# A nanobody against a Bifidobacterium tail terminator

The target is a tail terminator protein from Bifidobacterium, and the sequence used here may be a single domain of it. The binding site combines one face of a helix with a neighbouring strand and nearby loops.

Target sequence: MALTLKGSWPAPLPIVIRWLADHDMKVLTEVPENLSDSLPVVVVSLAPGGSLDVGTYTSAPSLDVDVFAADHDSLDDLTCRLTAALSTLQGAGNQYGYVDSSTLTSFSEIADDDPTVLRCTATVTLSLRPQNINI

Starting binder, a nanobody (VHH): QVQLVESGGGLVQAGGSLRLSCAASGSLSSFSFFGWYRQAPGKERELVAAINIESGGTYYADSVKGRFTISRDNAKNTVYLQMNSLKPEDTAVYYCAAVLQGSLRPYWGQGTQVTVSS

Co-folded model of the target and the binder:
């Protein structure tokens, strides 16, 4: 059964997960228990510091994007593909919502607890307005 | 204002080579990403090769691995696509796209036609 929520800010996480999955990326919302069996993978989660501008009725949620890979070739491959896919999420969307614009910080390589895993991170910020959402 | 100008397209026989150039209006260090896309008639535009400017990391579509090479010349503010062992299925309009640091808004070149005859 499909329901419509009128005038709501859409949840940002489902939008991005579906978008990246539609661009042939393995996307999860939490690091899996056996990470080494899941590489390469993108993990997307809500980040602190999102904003809501009541005067313009815009929401600017931020998401952390972590890329995990076993080697630099896979890491480079996935970060390039991720950037390319998100660059098209401008005035676009899917069944979870429509995104006015998006931004992405530079990727920073960070140490993972598992020294055999390469990891880099960036922050995606979406610009969203109230819209009708099918649940 | 960001401007990207492609050149180097043309007609070539199968097995031949072409080098595409994408000249940017400013320093390459202002960008985070460059990509070469192609679009054949009746098909969707596809990413063929890409380079992350900061890291130098590259991506190639499976259909072009081992034949195409993306590279850059920072002094000339230019990104290249060397295309070797060309096949008729490589025939398409090739586009350069770039993304500024801190942004995901893509800037596109005008496109350059590559035609590979059998």
């Amino acid at each position: 059964m499909a329901l419509t929520l009128k005038g709501s800010w859409p949840a940002p996480l489902p939008i991005v997960i579906r978008w990246l999955a539609d661009h042939d990326m393995k996307v999860l919302t939490e690091v899996p228990e056996n990470l080494s069996d899941s590489l390469p993978v993108v993990v997307v989660s809500l980040a602190p510091g999102g904003s809501l501008d009541v005067g313009t009725y815009t929401s600017a949620p931020s998401l952390d994007v972590d890329v995990f890979a076993a080697d630099h070739d896979s890491l480079d491959d996935l970060t390039c593909r991720l950037t390319a896919a998100l660059s098209t999420l401008q005035g676009a969307g899917n069944q979870y919502g429509y995104v006015d614009s998006s931004t992405l910080t530079s990727f920073s390589e960070i140490a993972d607890d598992d020294p055999t895993v390469l990891r880099c991170t960036a922050t995606v910020t979406l610009s969203l307005r109230p819209q009708n959402i099918n649940i | 204002q960001v401007q990207l100008v492609e050149s180097g397209g043309g007609l070539v026989q199968a097995g031949g080579s072409l080098r595409l150039s994408c000249a940017a209006s400013g320093s390459l260090s202002s960008f985070s990403f460059f990509g070469w896309y192609r679009q054949a008639p009746g098909k969707e535009r596809e990413l063929v090769a890409a380079i992350n400017i900061e890291s130098g990391g590259t991506y190639y579509a499976d259909s072009v691995k081992g034949r195409f090479t993306i590279s850059r010349d920072n002094a000339k503010n230019t990104v290249y696509l060397q295309m070797n062992s060309l096949k008729p299925e490589d025939t398409a309009v090739y586009y350069c796209a770039a993304v500024l640091q801190g942004s995901l808004r893509p800037y596109w070149g005008q496109g350059t036609q590559v035609t590979v005859s059998s």

The site takes in the target helix from D76 to S87, the strand from S102 to L104, and loop residues Q90 and T105 to F107. In the starting design, binder F33, A50, Y59 and P106 rest on the helix, while binder L104 bridges helix and strand. Numbering runs sequentially along each chain, with no antibody scheme, and both chains happen to have an L104.

All structures and changes in binding described here come from computation, not experiment. Each mutant carries one or more swaps on the running best and is compared with it.

## CDR2 and neighbouring loops along the helix

N52M gives a large predicted gain over the starting design. The binder's asparagine, in CDR2, only grazes target C80, whereas methionine settles against target C80, T83 and F107. A longer, flexible, nonpolar side chain probably suits this patch because it can cover the cysteine and also reach the phenylalanine ring. N52M is carried forward, and this mutant becomes the running best.

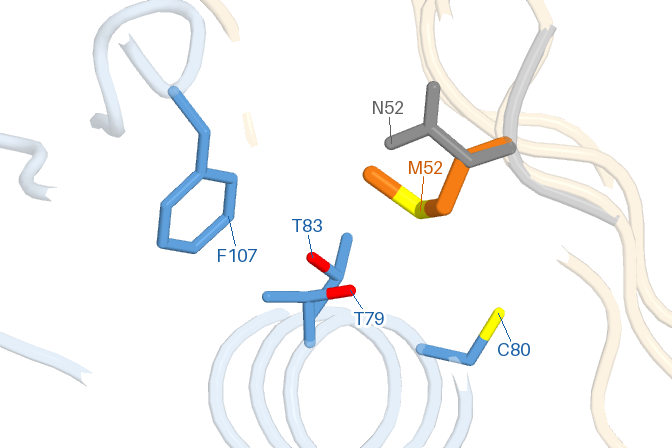
N52M beside target T79, C80, T83 and F107, with the old side chain gray, the new one orange and target residues blue. Only one of the repeated predictions is pictured each time, with dashes for its possible hydrogen bonds; the discussion ignores those that don't recur across predictions.

With A50K, predicted affinity is far lower. Binder A50, in CDR2, sits against target C80, and the lysine mutant cannot be placed on the target with confidence. A spot where a methyl group already reaches the helix likely has little room for a long, charged side chain.

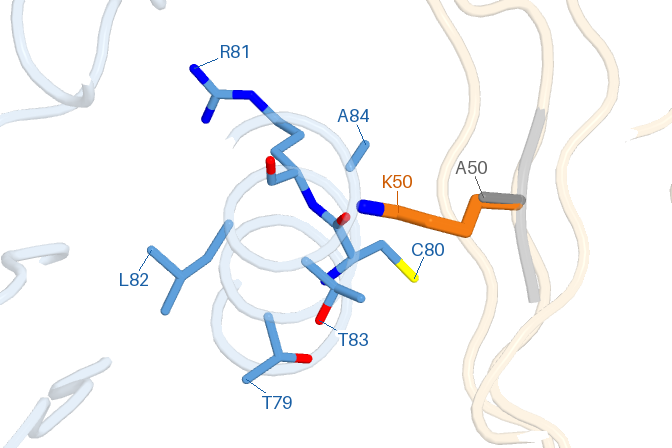
A50K laid onto the earlier pose, with target T79, C80, R81, L82, T83 and A84.

Y59R+L104A brings a large predicted loss. Binder Y59, in CDR2, lies across target D77, C80 and R81, while binder L104, in CDR3, nestles among target L86, S87, S102, T103 and L104. The mutant has no reliable binding geometry. It gives up an aromatic ring and most of a hydrophobic side chain at once, so either swap could be responsible.

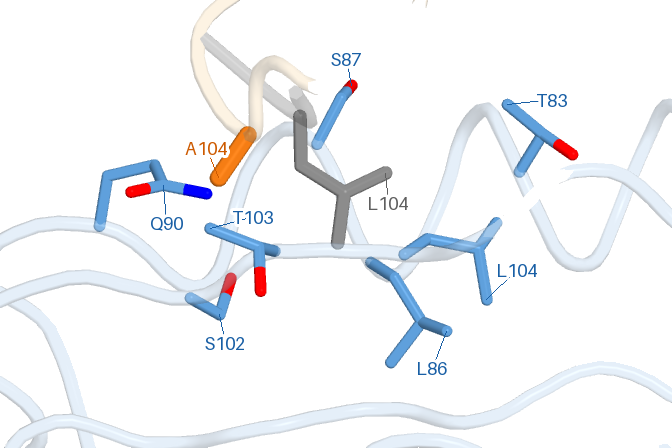
L104A laid onto the earlier pose, with target T83, L86, S87, Q90 and S102 to L104.

G57L makes predicted affinity much lower. This CDR2 glycine only brushes target D76 and C80, and with leucine the modelled complex becomes uncertain. The old contacts explain little here: the loop may need glycine's backbone freedom, or a bulky nonpolar group may sit poorly near the aspartate.

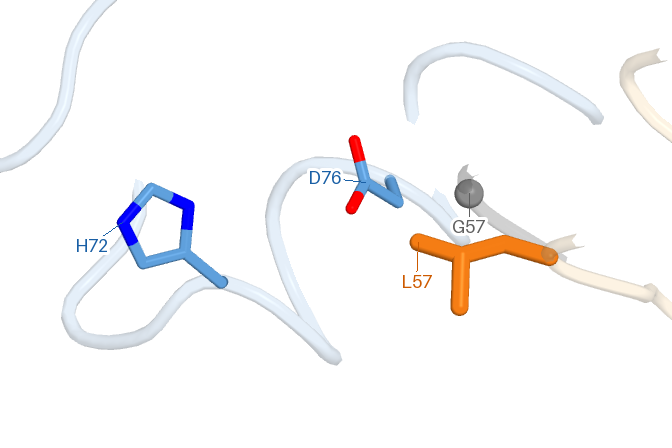
G57L with target H72 and D76.

For F33L+A50T, the result is a large predicted loss. Binder F33, in CDR1, covers target C80, T83 and A84, and binder A50 meets the same cysteine. No convincing placement emerges for the mutant. Leucine lacks the flat ring and threonine adds a polar branch, so either or both may spoil the fit around target C80.

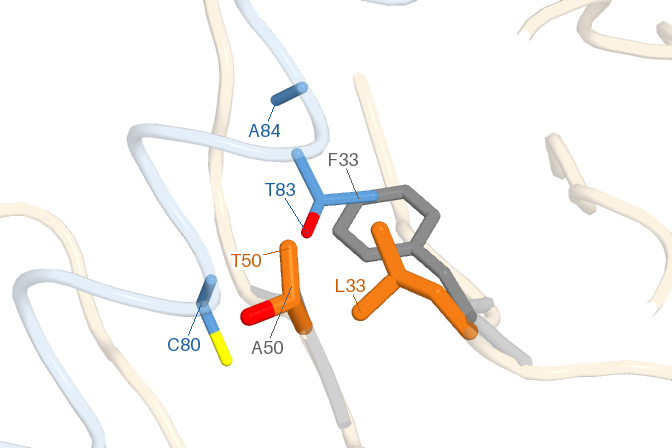
F33L+A50T laid onto the earlier pose, with target C80, T83 and A84.

Predicted affinity is far lower with Y59I. The binder's tyrosine spans target D77, C80 and R81, and replacing it alone is enough to leave the binding mode unresolved. Hydrophobic character therefore seems insufficient at this position. A broad ring can lie along the cysteine and the arginine side chain in a way that a short, branched residue probably cannot.

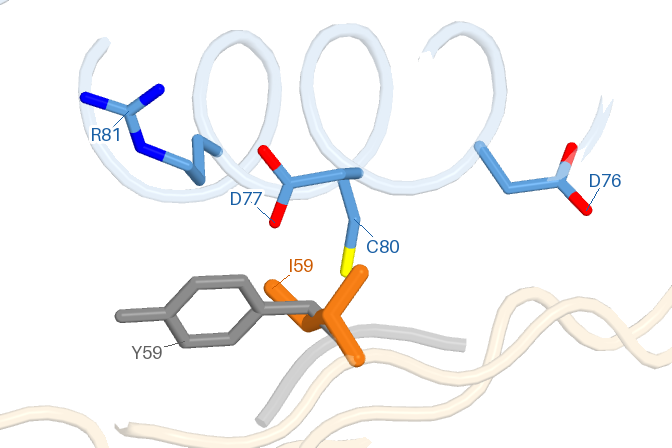
Y59I with target D76, D77, C80 and R81.

G57N+L104S produces a large predicted loss. The glycine lightly touching target D76 and C80 acquires a side chain, and the binder leucine between helix and strand becomes small and polar. The new contacts are too uncertain to read. Lost nonpolar surface and altered CDR2 geometry are both plausible causes.

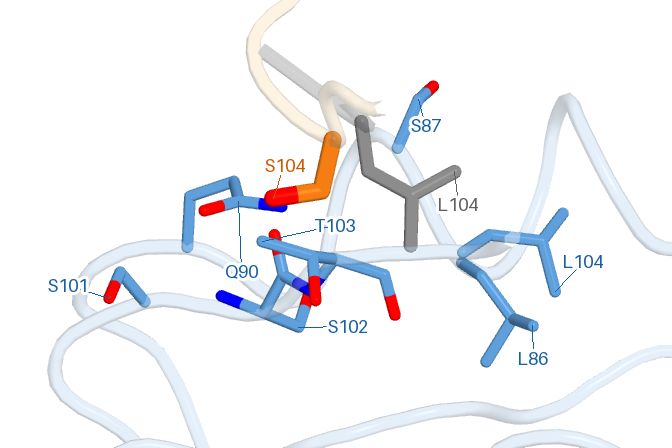
L104S laid onto the earlier pose, with target L86, S87, Q90 and S101 to L104.

## The surface around target C80

The mutant F33S+G102Y has much lower predicted affinity. Serine removes the ring that covers target C80, T83 and A84, while tyrosine adds bulk at a CDR3 glycine that skims target T103 and L104. With no dependable model of the complex, the effects of the two swaps cannot be told apart.

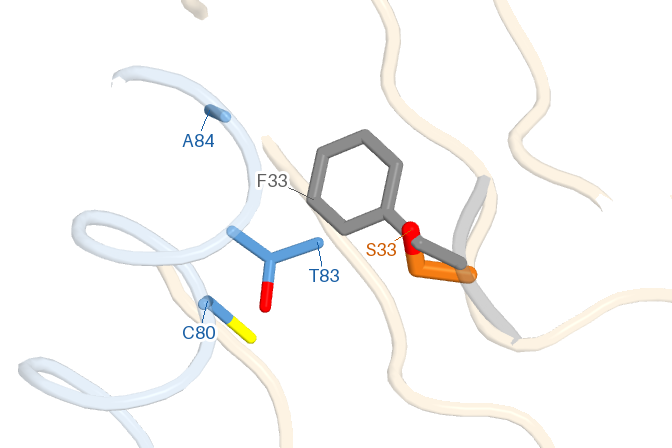
F33S laid onto the earlier pose, with target C80, T83 and A84.

A large predicted loss follows T58R+Y59N. At binder position 58 in CDR2, arginine makes the same glancing contact with target D76, D77 and C80 as threonine. Binder N59 still lies against target C80 and R81 and now forms a hydrogen bond to D77, but binder F33 and A50 both lose their close contact with target C80. The new bond apparently fails to make up for a looser fit around the cysteine, though neither swap can be singled out.

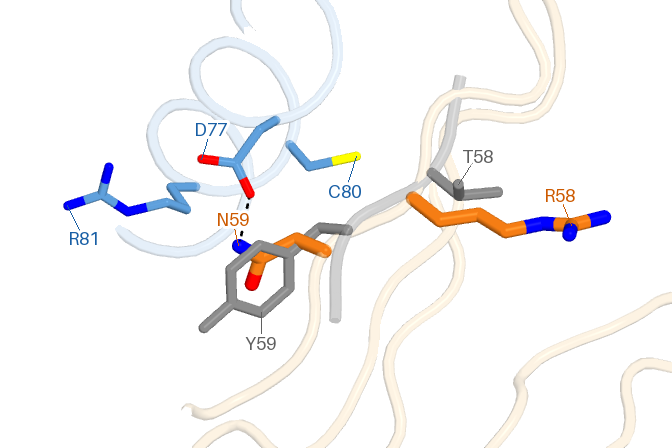
T58R+Y59N with target D77, C80 and R81.

F33A leaves predicted affinity far lower. The binder's ring over target C80, T83 and A84 shrinks to a methyl group, and the nanobody no longer has a well-defined position on the target. As a single swap, this points to the ring as an important part of the contact with the helix.

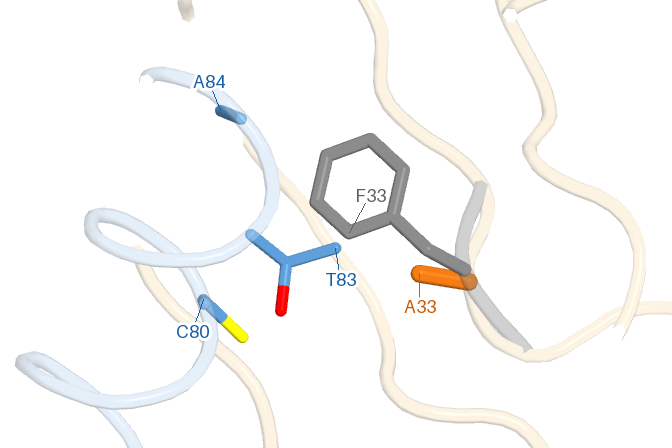
F33A laid onto the earlier pose, with target C80, T83 and A84.

With F33Y, predicted affinity is lower. Tyrosine keeps the contacts with target T83 and A84 but loses the one with C80, while binder L104 picks up a backbone hydrogen bond to target Q90. Keeping a ring costs less than cutting back to alanine, yet the added hydroxyl may shift it off the cysteine. The running best still carries only N52M.

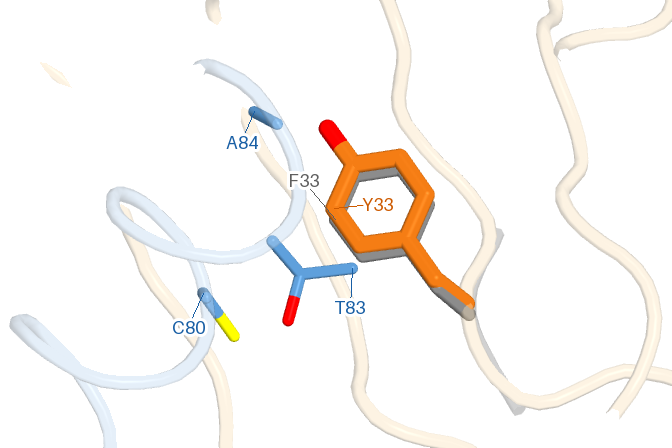
F33Y with target C80, T83 and A84.

## The strand and the adjoining helix surface

S103D leaves predicted affinity essentially unchanged. This CDR3 serine just reaches target L104, and aspartate makes only faint contact with target S102, T103 and L104. The backbone hydrogen bond between binder L104 and target Q90 appears again, without evident benefit. The position seems peripheral enough to accept a charge, and the swap is not kept.

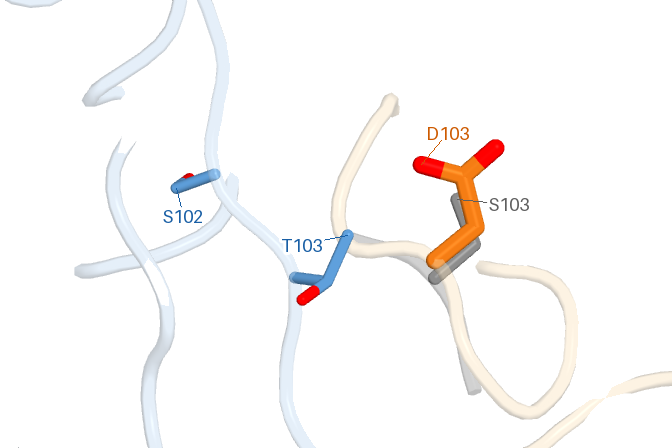
S103D with target S102 and T103.

L104F causes a large predicted loss. The binder's leucine fits between target L86 and S87 on the helix and S102 to L104 on the strand, whereas the phenylalanine mutant has no trustworthy placement. Both residues are hydrophobic, which suggests that the larger, rigid ring is a poor match in shape.

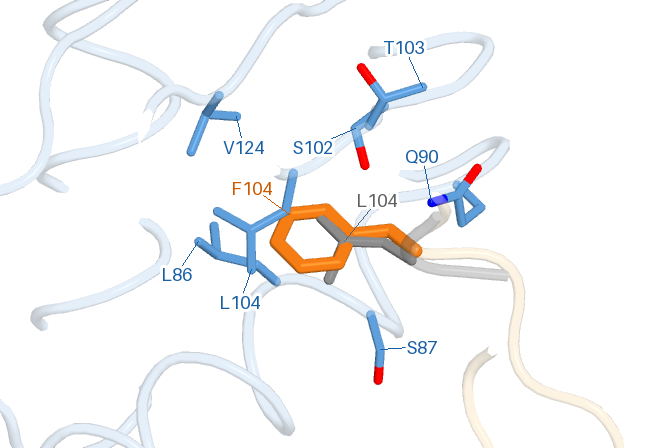
L104F with target L86, S87, Q90, S102 to L104 and V124.

Predicted affinity for L104Y is also far lower. Tyrosine replaces the same leucine contacts with a ring and a hydroxyl, and again the binding mode is uncertain. Taken with phenylalanine, it argues that the space between helix and strand does not readily take an aromatic side chain.

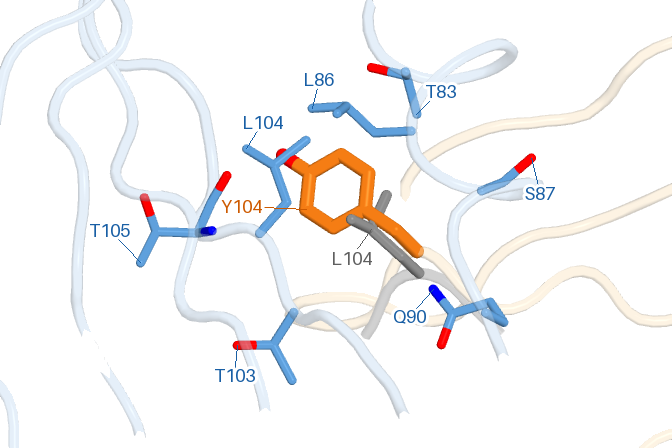
L104Y laid onto the earlier pose, with target T83, L86, S87, Q90 and T103 to T105.

S55G+L104G gives a predicted loss. Binder position 55, in CDR2, gives up its faint contact with target D76. Binder G104 has no side chain to bury, but forms a backbone-to-backbone hydrogen bond with target L104.

The rest of the interface rearranges. In the binder framework, Y37 meets target A84 and hydrogen-bonds to its backbone, and L47 comes against target R81. Meanwhile binder M52 leaves target T83 and F107, and binder Q101 loses its hydrogen bond to target S106. The new contacts may partly offset those lost, which could be why the drop is smaller than in the other mutants at binder position 104.

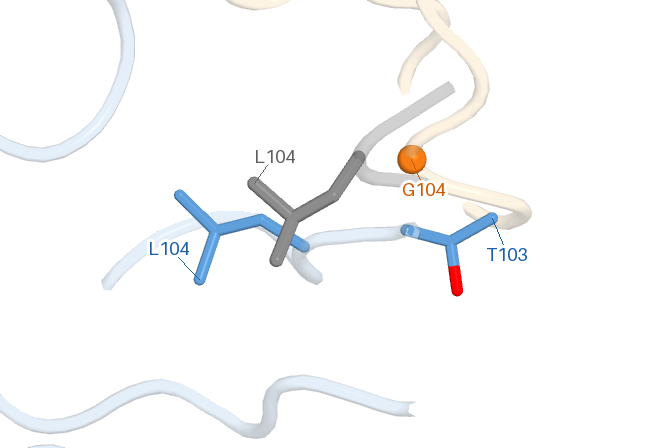
L104G with target T103 and L104, the old binder laid onto the new pose.

With A50S+R105M, predicted affinity is much lower. Serine adds a hydroxyl where binder A50 meets target C80, and methionine removes the charge of a CDR3 arginine that grazes target Q90. The mutant's contacts cannot be assigned reliably. A preference for a small nonpolar residue at position 50 would fit the lysine, threonine and serine mutants alike, but R105M may contribute here.

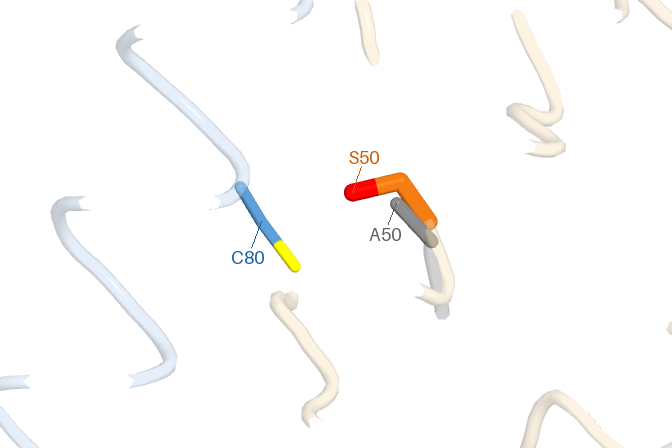
A50S with target C80.

Y59N+L104Q results in a large predicted loss. Polar amides replace both the binder's ring over target D77, C80 and R81 and its leucine between helix and strand, and no clear binding mode remains. Glutamine is close to leucine in size but costlier to bury. Its effect cannot be separated from that of Y59N.

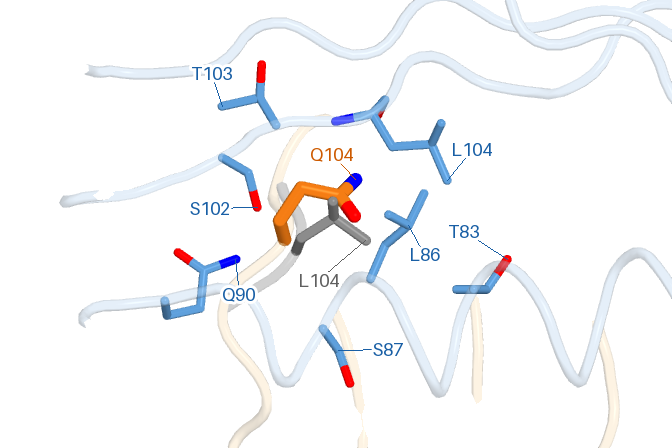
L104Q laid onto the earlier pose, with target T83, L86, S87, Q90 and S102 to L104.

S32Q+R105F results in higher predicted affinity. Binder S32, in CDR1, has no consistent contact with the target, whereas the longer glutamine forms a hydrogen bond to the backbone of target L104. Binder F105 only brushes target Q90, as the arginine does. The new bond to the strand is a plausible source of the gain, although neither swap is tested alone. Both are carried into the running best.

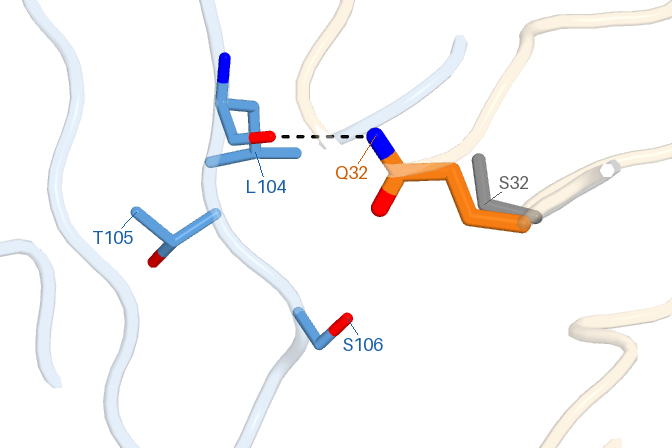
S32Q with target L104, T105 and S106.

## The interface as a whole

The best design overall is S32Q+N52M+R105F. Its predicted affinity is far higher than that of the starting nanobody, and its interface is modelled with confidence.

Final sequence: QVQLVESGGGLVQAGGSLRLSCAASGSLSSFQFFGWYRQAPGKERELVAAIMIESGGTYYADSVKGRFTISRDNAKNTVYLQMNSLKPEDTAVYYCAAVLQGSLFPYWGQGTQVTVSS

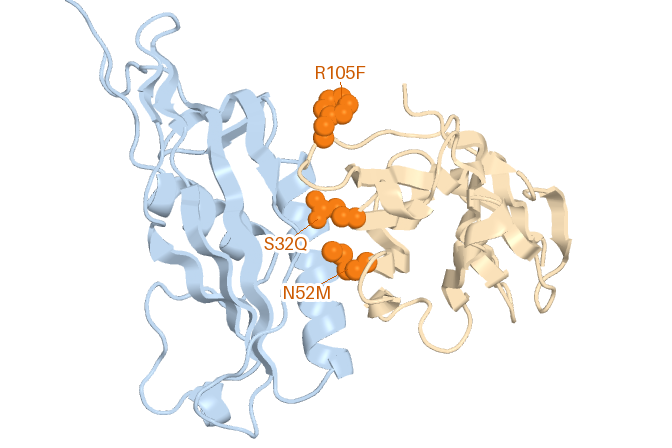
The final complex, with the target pale blue, the binder pale orange and the side chains of S32Q, N52M and R105F as orange spheres.

The predictions favor a close, mostly nonpolar fit around target C80. On the binder, that means phenylalanine at 33, a small alanine at 50, tyrosine at 59 and a methionine at 52 that also reaches target T83 and F107. Between helix and strand they favor leucine at binder position 104. Polar contacts lie alongside this core, with binder Q32 bonding to the backbone of target L104 and binder Q101 to target S106.

The predictions disfavor removing the rings at binder positions 33 and 59, adding a hydroxyl at 33, putting a long charged residue at 50, replacing G57 with a bulky one, or placing an aromatic at 104. Binder positions 103 and 105 appear to allow some change. New hydrogen bonds look most useful when they leave the existing packing intact.